# Mutating a minibinder against a pentapeptide repeat protein

The target was a pentapeptide repeat protein from Oscillatoriophycideae.

Target sequence: MFSDLCKRSYDYKNSGAIGPKANLTGAYLNNANLRFADLSGANLRGAYLSGADLTGANLAAAALSGANLQRASLTGAFLRDARLVGVELQFADLRGADLTGAILEQIQNLEGADFSQVEGLSDLERSYLCGRSSRELGTWNPYTRSNTGQSLGCLPR

Starting binder sequence: MSEELKELLRGAFKGIKSMKKEGASEEYLKKMLKIIIEHDGFNLEEIDVDKILKEILEEIDKE

All structures and mutational effects were computed, and none was measured experimentally.

## E7D, G11S and A24I

In the starting binder, the first baseline, loop residue Ala24 rested on target Phe78. On helix 1, Gly11 grazed target Phe36 and Glu7 made no stable contact. The three mutations were predicted to weaken binding greatly, and no reliable complex emerged. Larger side chains at positions 11 and 24 may have crowded the target's rings.

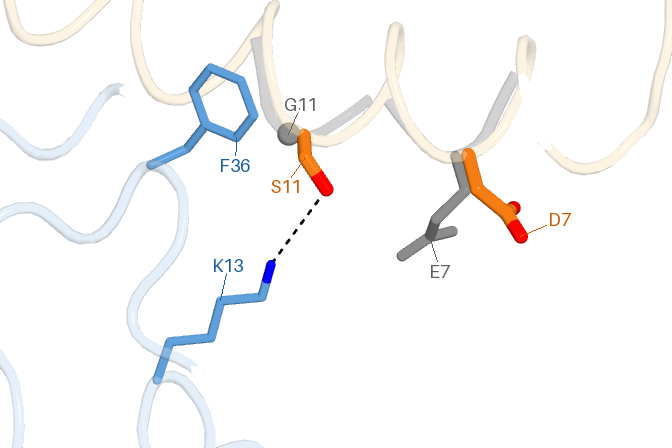
G11S and E7D near target Lys13 and Phe36, with old side chains gray, new ones orange and target residues blue. Each close-up shows one of several predicted models, with close polar atoms joined by dashes; the text goes by what most predictions agree on, which may be fewer bonds.

## M32K, I35Q, I36V and H39F

Along binder helix 2, Met32 touched target Gly76, Ile35 target Gln117, Ile36 target Phe36 and Thr55, and His39 target Thr75. Computed binding went down sharply, and the binder could not be placed with confidence. Introducing charged and polar groups into this largely nonpolar face was a plausible cause.

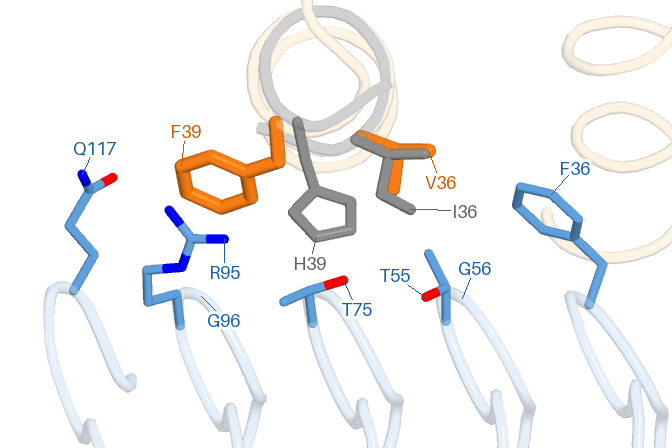
I36V and H39F with target Phe36, Thr55, Thr75 and Arg95.

## E7D, G11A, M19F and D40N

Besides Glu7 and Gly11, this design changed binder Met19, which lay against target Gly56, Asn58 and Phe78, and binder Asp40, which formed a salt bridge with target Arg35. It was far inferior by the score and had no dependable binding mode. Added bulk on helix 1 or the lost charge could have been responsible.

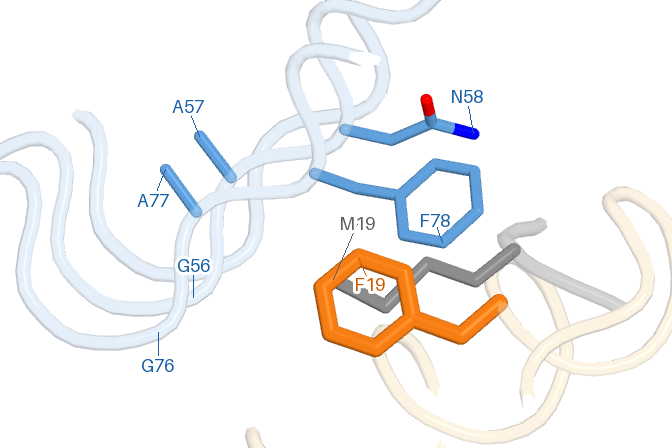
M19F with target Gly56, Asn58 and Phe78.

## M19I, E22F and H39T

Binder Glu22 contacted target Ser40, Ala60 and Phe78, sharing that ring with binder Met19, while binder His39 met target Thr75. The mutations were predicted to be neutral and were not kept. The new Phe22 added contact with target Asn58, Ile19 lost target Gly56, and Thr39 retained target Thr75. Binder Tyr28 gained a hydrogen bond to the backbone of target Ala77, so gains and losses may have cancelled.

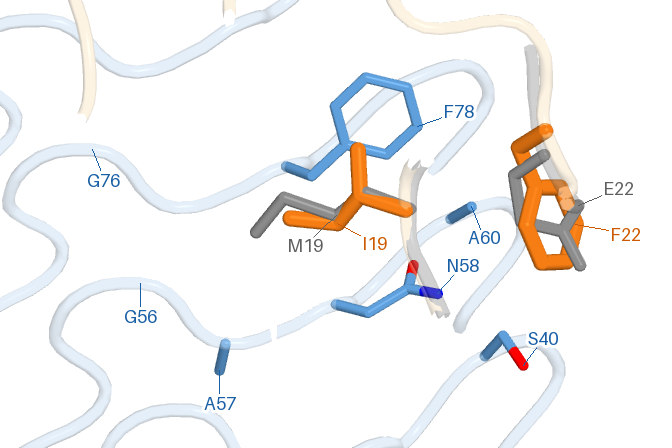
E22F and M19I with target Ser40, Gly56, Asn58, Ala60 and Phe78.

## G11A, A12L and I36V

Binder Gly11, Ala12 and Ile36 all bordered target Phe36, the glycine only lightly. Replacing them was predicted to be strongly deleterious. No trustworthy complex was available to show why, but reshaping three neighbours at once may have spoiled the fit around the ring.

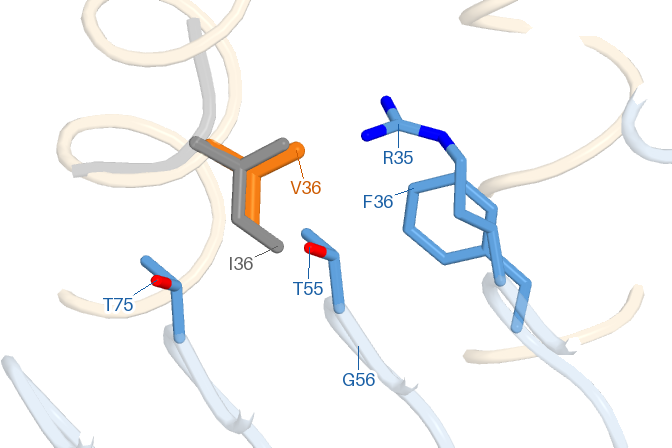
I36V with target Arg35, Phe36 and Thr55.

## E22S, Y28R and D61K

Binder Tyr28, on helix 2, touched target Phe78 and Asp98 and hydrogen-bonded to the backbone of target Gly76. Binder Glu22 lay over target Ser40, Ala60 and Phe78, whereas Asp61, on binder helix 3, had no lasting contact. Computed binding went up, and this design became the baseline.

The new Arg28 formed salt bridges with target Asp98 and Glu119 and a hydrogen bond with target Thr100. Binder Ser22 hydrogen-bonded to target Asn58, while binder Ser18 kept only its backbone bond to that residue. Lys61 stayed off the target. Adding a cation and removing an anion probably suited this acidic region, although no mutation was tested alone.

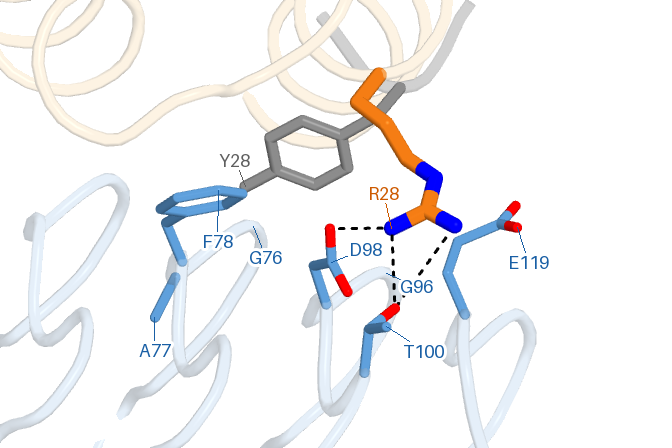
Y28R with target Phe78, Asp98, Thr100 and Glu119.

## L8V, R28N and I36N

Binder Leu8 and Ile36 flanked target Phe36, and binder Arg28 paired with target Asp98 and Glu119. The mutations were predicted to weaken binding substantially. The binder shifted, Val8 scarcely reached target Phe36, and Asn28 offered only a hydrogen bond to target Asp98. A new hydrogen bond from binder Asn36 to target Arg35 apparently could not offset the lost salt bridges and nonpolar cover.

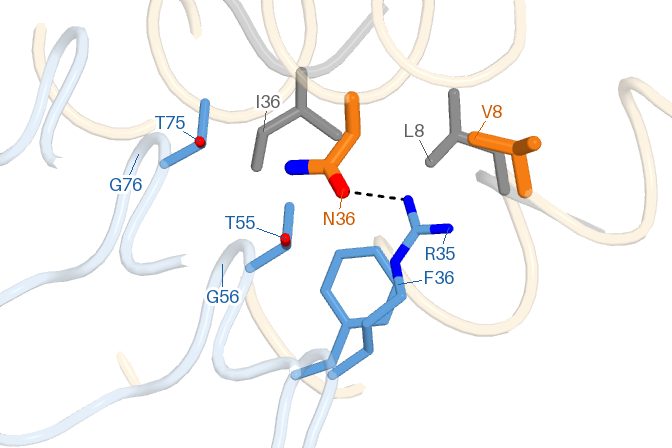
I36N and L8V with target Arg35, Phe36 and Thr55.

## S18E, A24L, R28L and D40E

Binder Ser18 adjoined target Asp38 and Asn58, binder Ala24 touched target Phe78, and binder Arg28 and Asp40 both supplied salt bridges. Computed binding fell steeply, leaving the bound arrangement uncertain. Glutamate beside target Asp38 may have been repelled, and leucine at position 28 could not pair with acids.

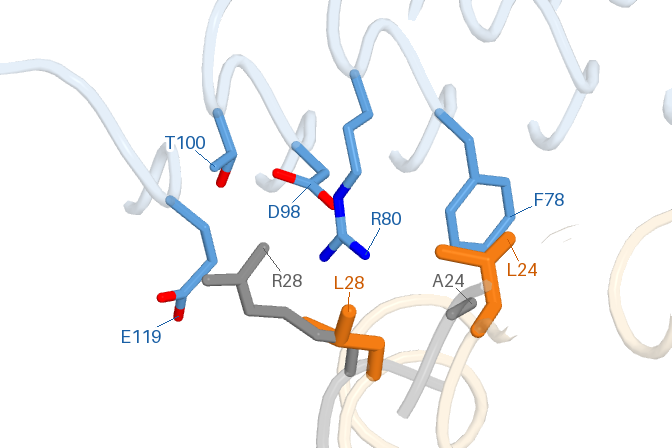
R28L and A24L with target Phe78, Arg80, Asp98 and Glu119.

## A12M, K31N, M32H and I35N

Binder Lys31 formed a salt bridge with target Glu119 and a hydrogen bond to the backbone of target Gln117. Binder Ala12, Met32 and Ile35 met target Phe36, Gly76 and Gly96, respectively. This design was far inferior by the score and yielded no credible complex. Helix 2 gave up both a charge and nonpolar side chains suited to flat glycine patches, which may explain the decline.

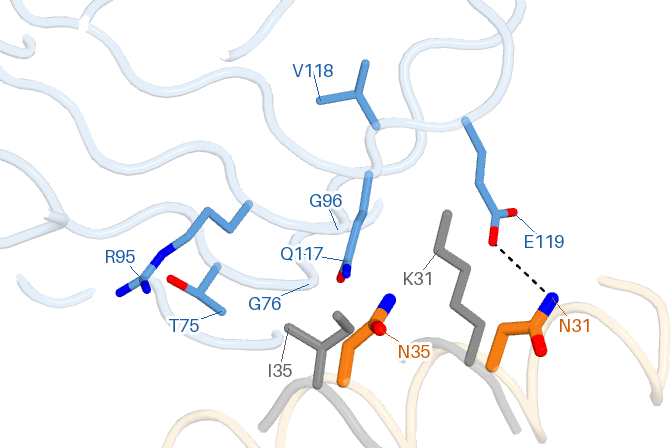
K31N and I35N with target Gly96, Gln117 and Glu119.

## E7I, K31R and D40N

Binder Lys31 and Asp40 paired with target Glu119 and Arg35, respectively, while binder Glu7 had no steady partner. The set was predicted to be deleterious. Arg31 preserved its salt bridge but lost the bond to target Gln117, and Asn40 held target Arg35 by a hydrogen bond alone. Either conservative change could have accounted for the cost.

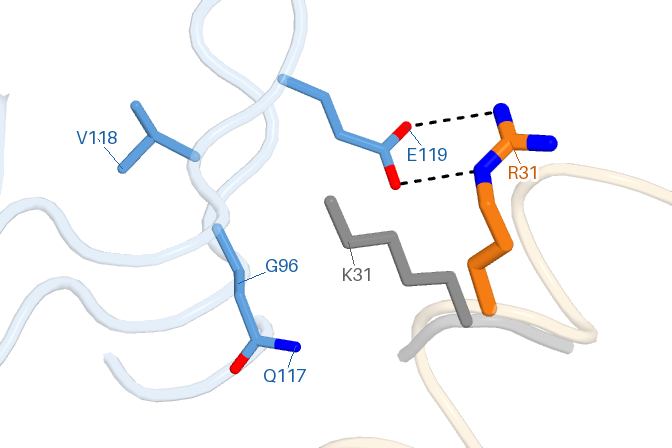
K31R with target Gln117 and Glu119.

## M19E, S22H and H39N

Binder Met19 and Ser22 both engaged target Asn58 and Phe78, and binder His39 leaned on target Thr75. Computed binding dropped markedly, with no well-defined complex. Burying a carboxylate where methionine had been was one likely penalty.

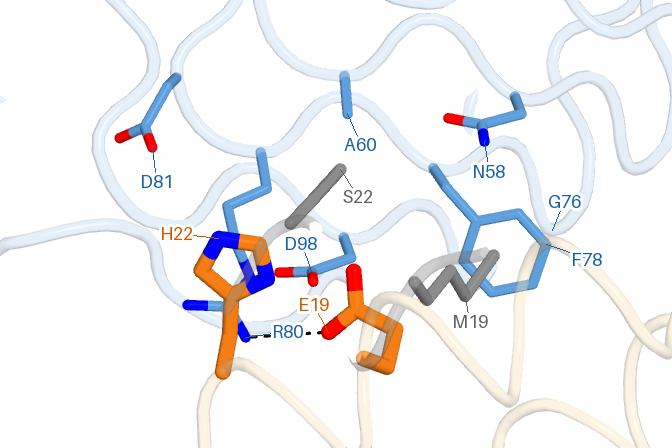
M19E and S22H with target Asn58, Ala60 and Phe78.

## A12L, A24T and K31Y

Binder Ala12 and Ala24 sat against target Phe36 and Phe78, and binder Lys31 engaged target Gln117 and Glu119. The mutations were predicted to weaken binding severely, and new contacts could not be assigned. Tyrosine removed a complementary charge, and the alanine replacements may have fitted poorly.

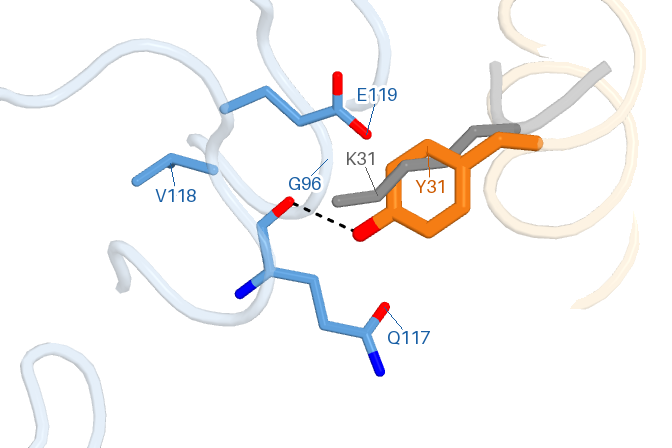
K31Y with target Gly96, Gln117 and Glu119.

## E7D, L8A, A12R and I36V

Binder Leu8, Ala12 and Ile36 surrounded target Phe36, with binder Glu7 outside the interface. The design was much inferior to the baseline by the score. Ala8 lost steady contact with the target, and Arg12 brought positive charge close to target Arg35. Lost packing and repulsion probably outweighed the contacts gained elsewhere.

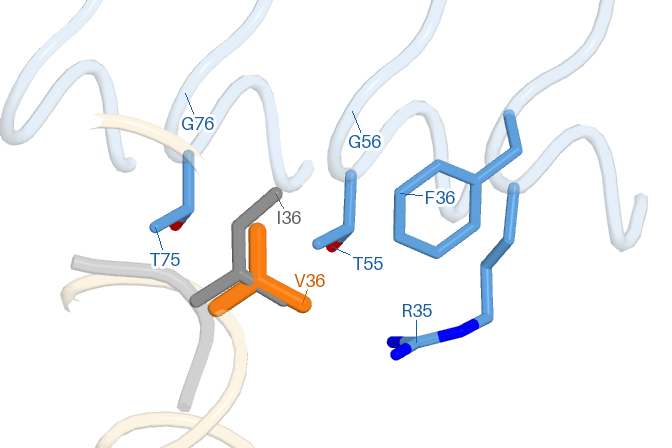
I36V with target Phe36, Thr55 and Gly76.

## S22A, I35V and D40F

Binder Ser22 hydrogen-bonded to target Asn58, Ile35 covered target Gly96, and Asp40 paired with target Arg35. Computed binding went down. Ala22 lost the hydrogen bond, though binder Ser18 regained one to target Asn58, and Val35 still reached target Gly96. The new Phe40 lay against target Arg35 and Thr55, suggesting that packing did not replace the salt bridge.

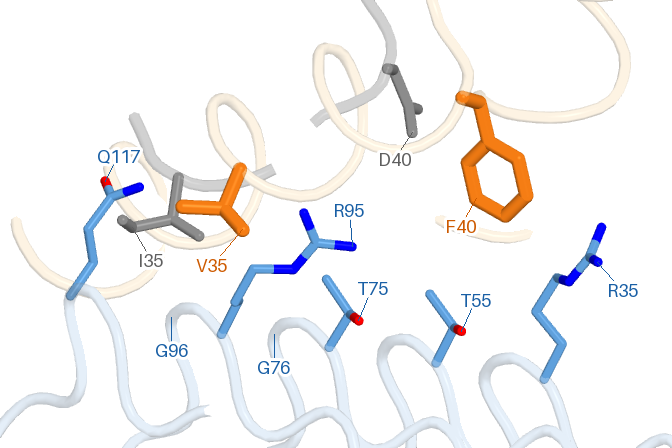
I35V and D40F with target Arg35, Thr55 and Gly96.

## A12Y, R28L and H39M

Binder Ala12 and His39 touched target Phe36 and Thr75, and binder Arg28 bonded to target Asp98, Thr100 and Glu119. These mutations were predicted to weaken binding. Tyr12 and Met39 kept the same target partners, so position 12 could accommodate a large residue. Binder Leu28 touched target Phe78, Asp98 and Glu119 without polar bonds, a likely source of the loss.

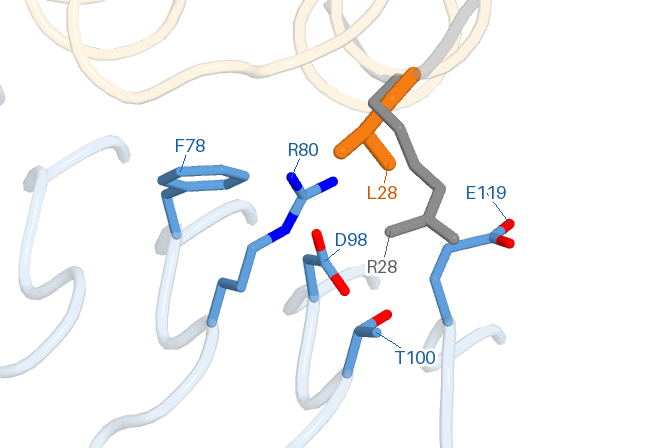
R28L with target Phe78, Asp98, Thr100 and Glu119.

## A12V, G15A, I35Q and H39A

Binder Ala12 touched target Phe36, and binder Gly15 skimmed target Phe36 and Gly56. Binder Ile35 and His39 met target Gly96 and Thr75. The combination was predicted to be highly deleterious. The binder moved, with Val12 and Ala15 against target Phe36, Gln35 across target Thr75, Arg95 and Gly96, and Ala39 nearly out of reach. Extra bulk beside the ring may have displaced helix 1.

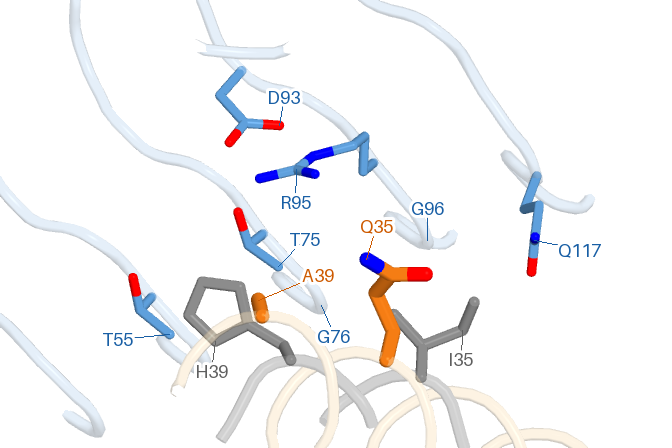
I35Q and H39A with target Thr75, Arg95 and Gly96.

## I16V, K34E, I36V and K62A

Binder Ile36 contacted target Phe36, Thr55 and Gly76, whereas binder Ile16, Lys34 and Lys62 had no persistent target partners. The mutations were predicted to strengthen binding and were retained.

Val36 kept target Phe36 and Thr55 but not Gly76. Binder Arg28 exchanged its salt bridge to target Asp98 and its bond to target Thr100 for contact with target Phe78 and hydrogen bonds to the backbones of target Gly76 and Gly96. Binder Lys31 lost its bond to the target Gln117 backbone. The contacts did not clearly explain the gain, which may have been indirect. I36V had also appeared in three much inferior designs, so it could not be credited alone.

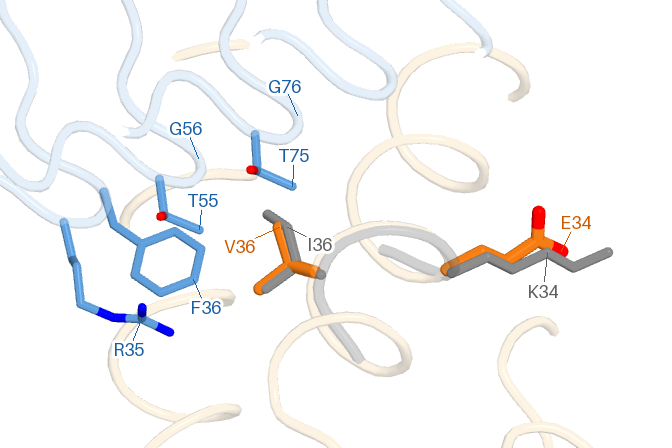
I36V and K34E with target Phe36, Thr55 and Gly76.

## The final design and what the predictions favored

The best design carried I16V, E22S, Y28R, K34E, I36V, D61K and K62A, and was far superior to the starting binder by the score.

Final sequence: MSEELKELLRGAFKGVKSMKKSGASEERLKKMLEIVIEHDGFNLEEIDVDKILKEILEEIKAE

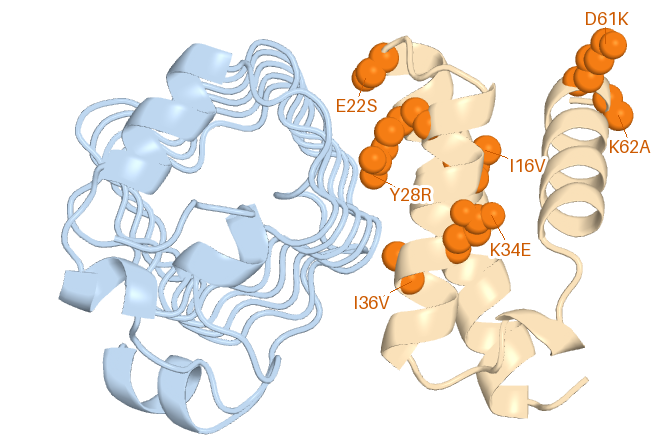
The final complex, with the target pale blue, the binder pale orange and side chains that differ from the start as orange spheres.

Because mutations came in groups, preferences at single positions remained inferences. The predictions favored nonpolar cover for the target's rings: binder Leu8, Ala12 and Val36 or Ile36 around target Phe36, and binder Met19 and Ala24 against target Phe78. Binder Met32, Ile35 and His39 covered the patch around target Thr75, Gly76 and Gly96, while binder Ser18 and Ser22 hydrogen-bonded to target Asn58. Complementary charges completed the interface, with binder Arg28 and Lys31 near target Asp98, Gln117 and Glu119, and binder Asp40 opposite target Arg35.

The predictions disfavored designs that neutralized those binder charges, shortened Leu8, or enlarged the small residues at positions 11, 12, 15 and 24. They also disfavored combinations placing an acid at binder position 18 or 19, a cation near target Arg35, or polar side chains at binder positions 32, 35 and 36.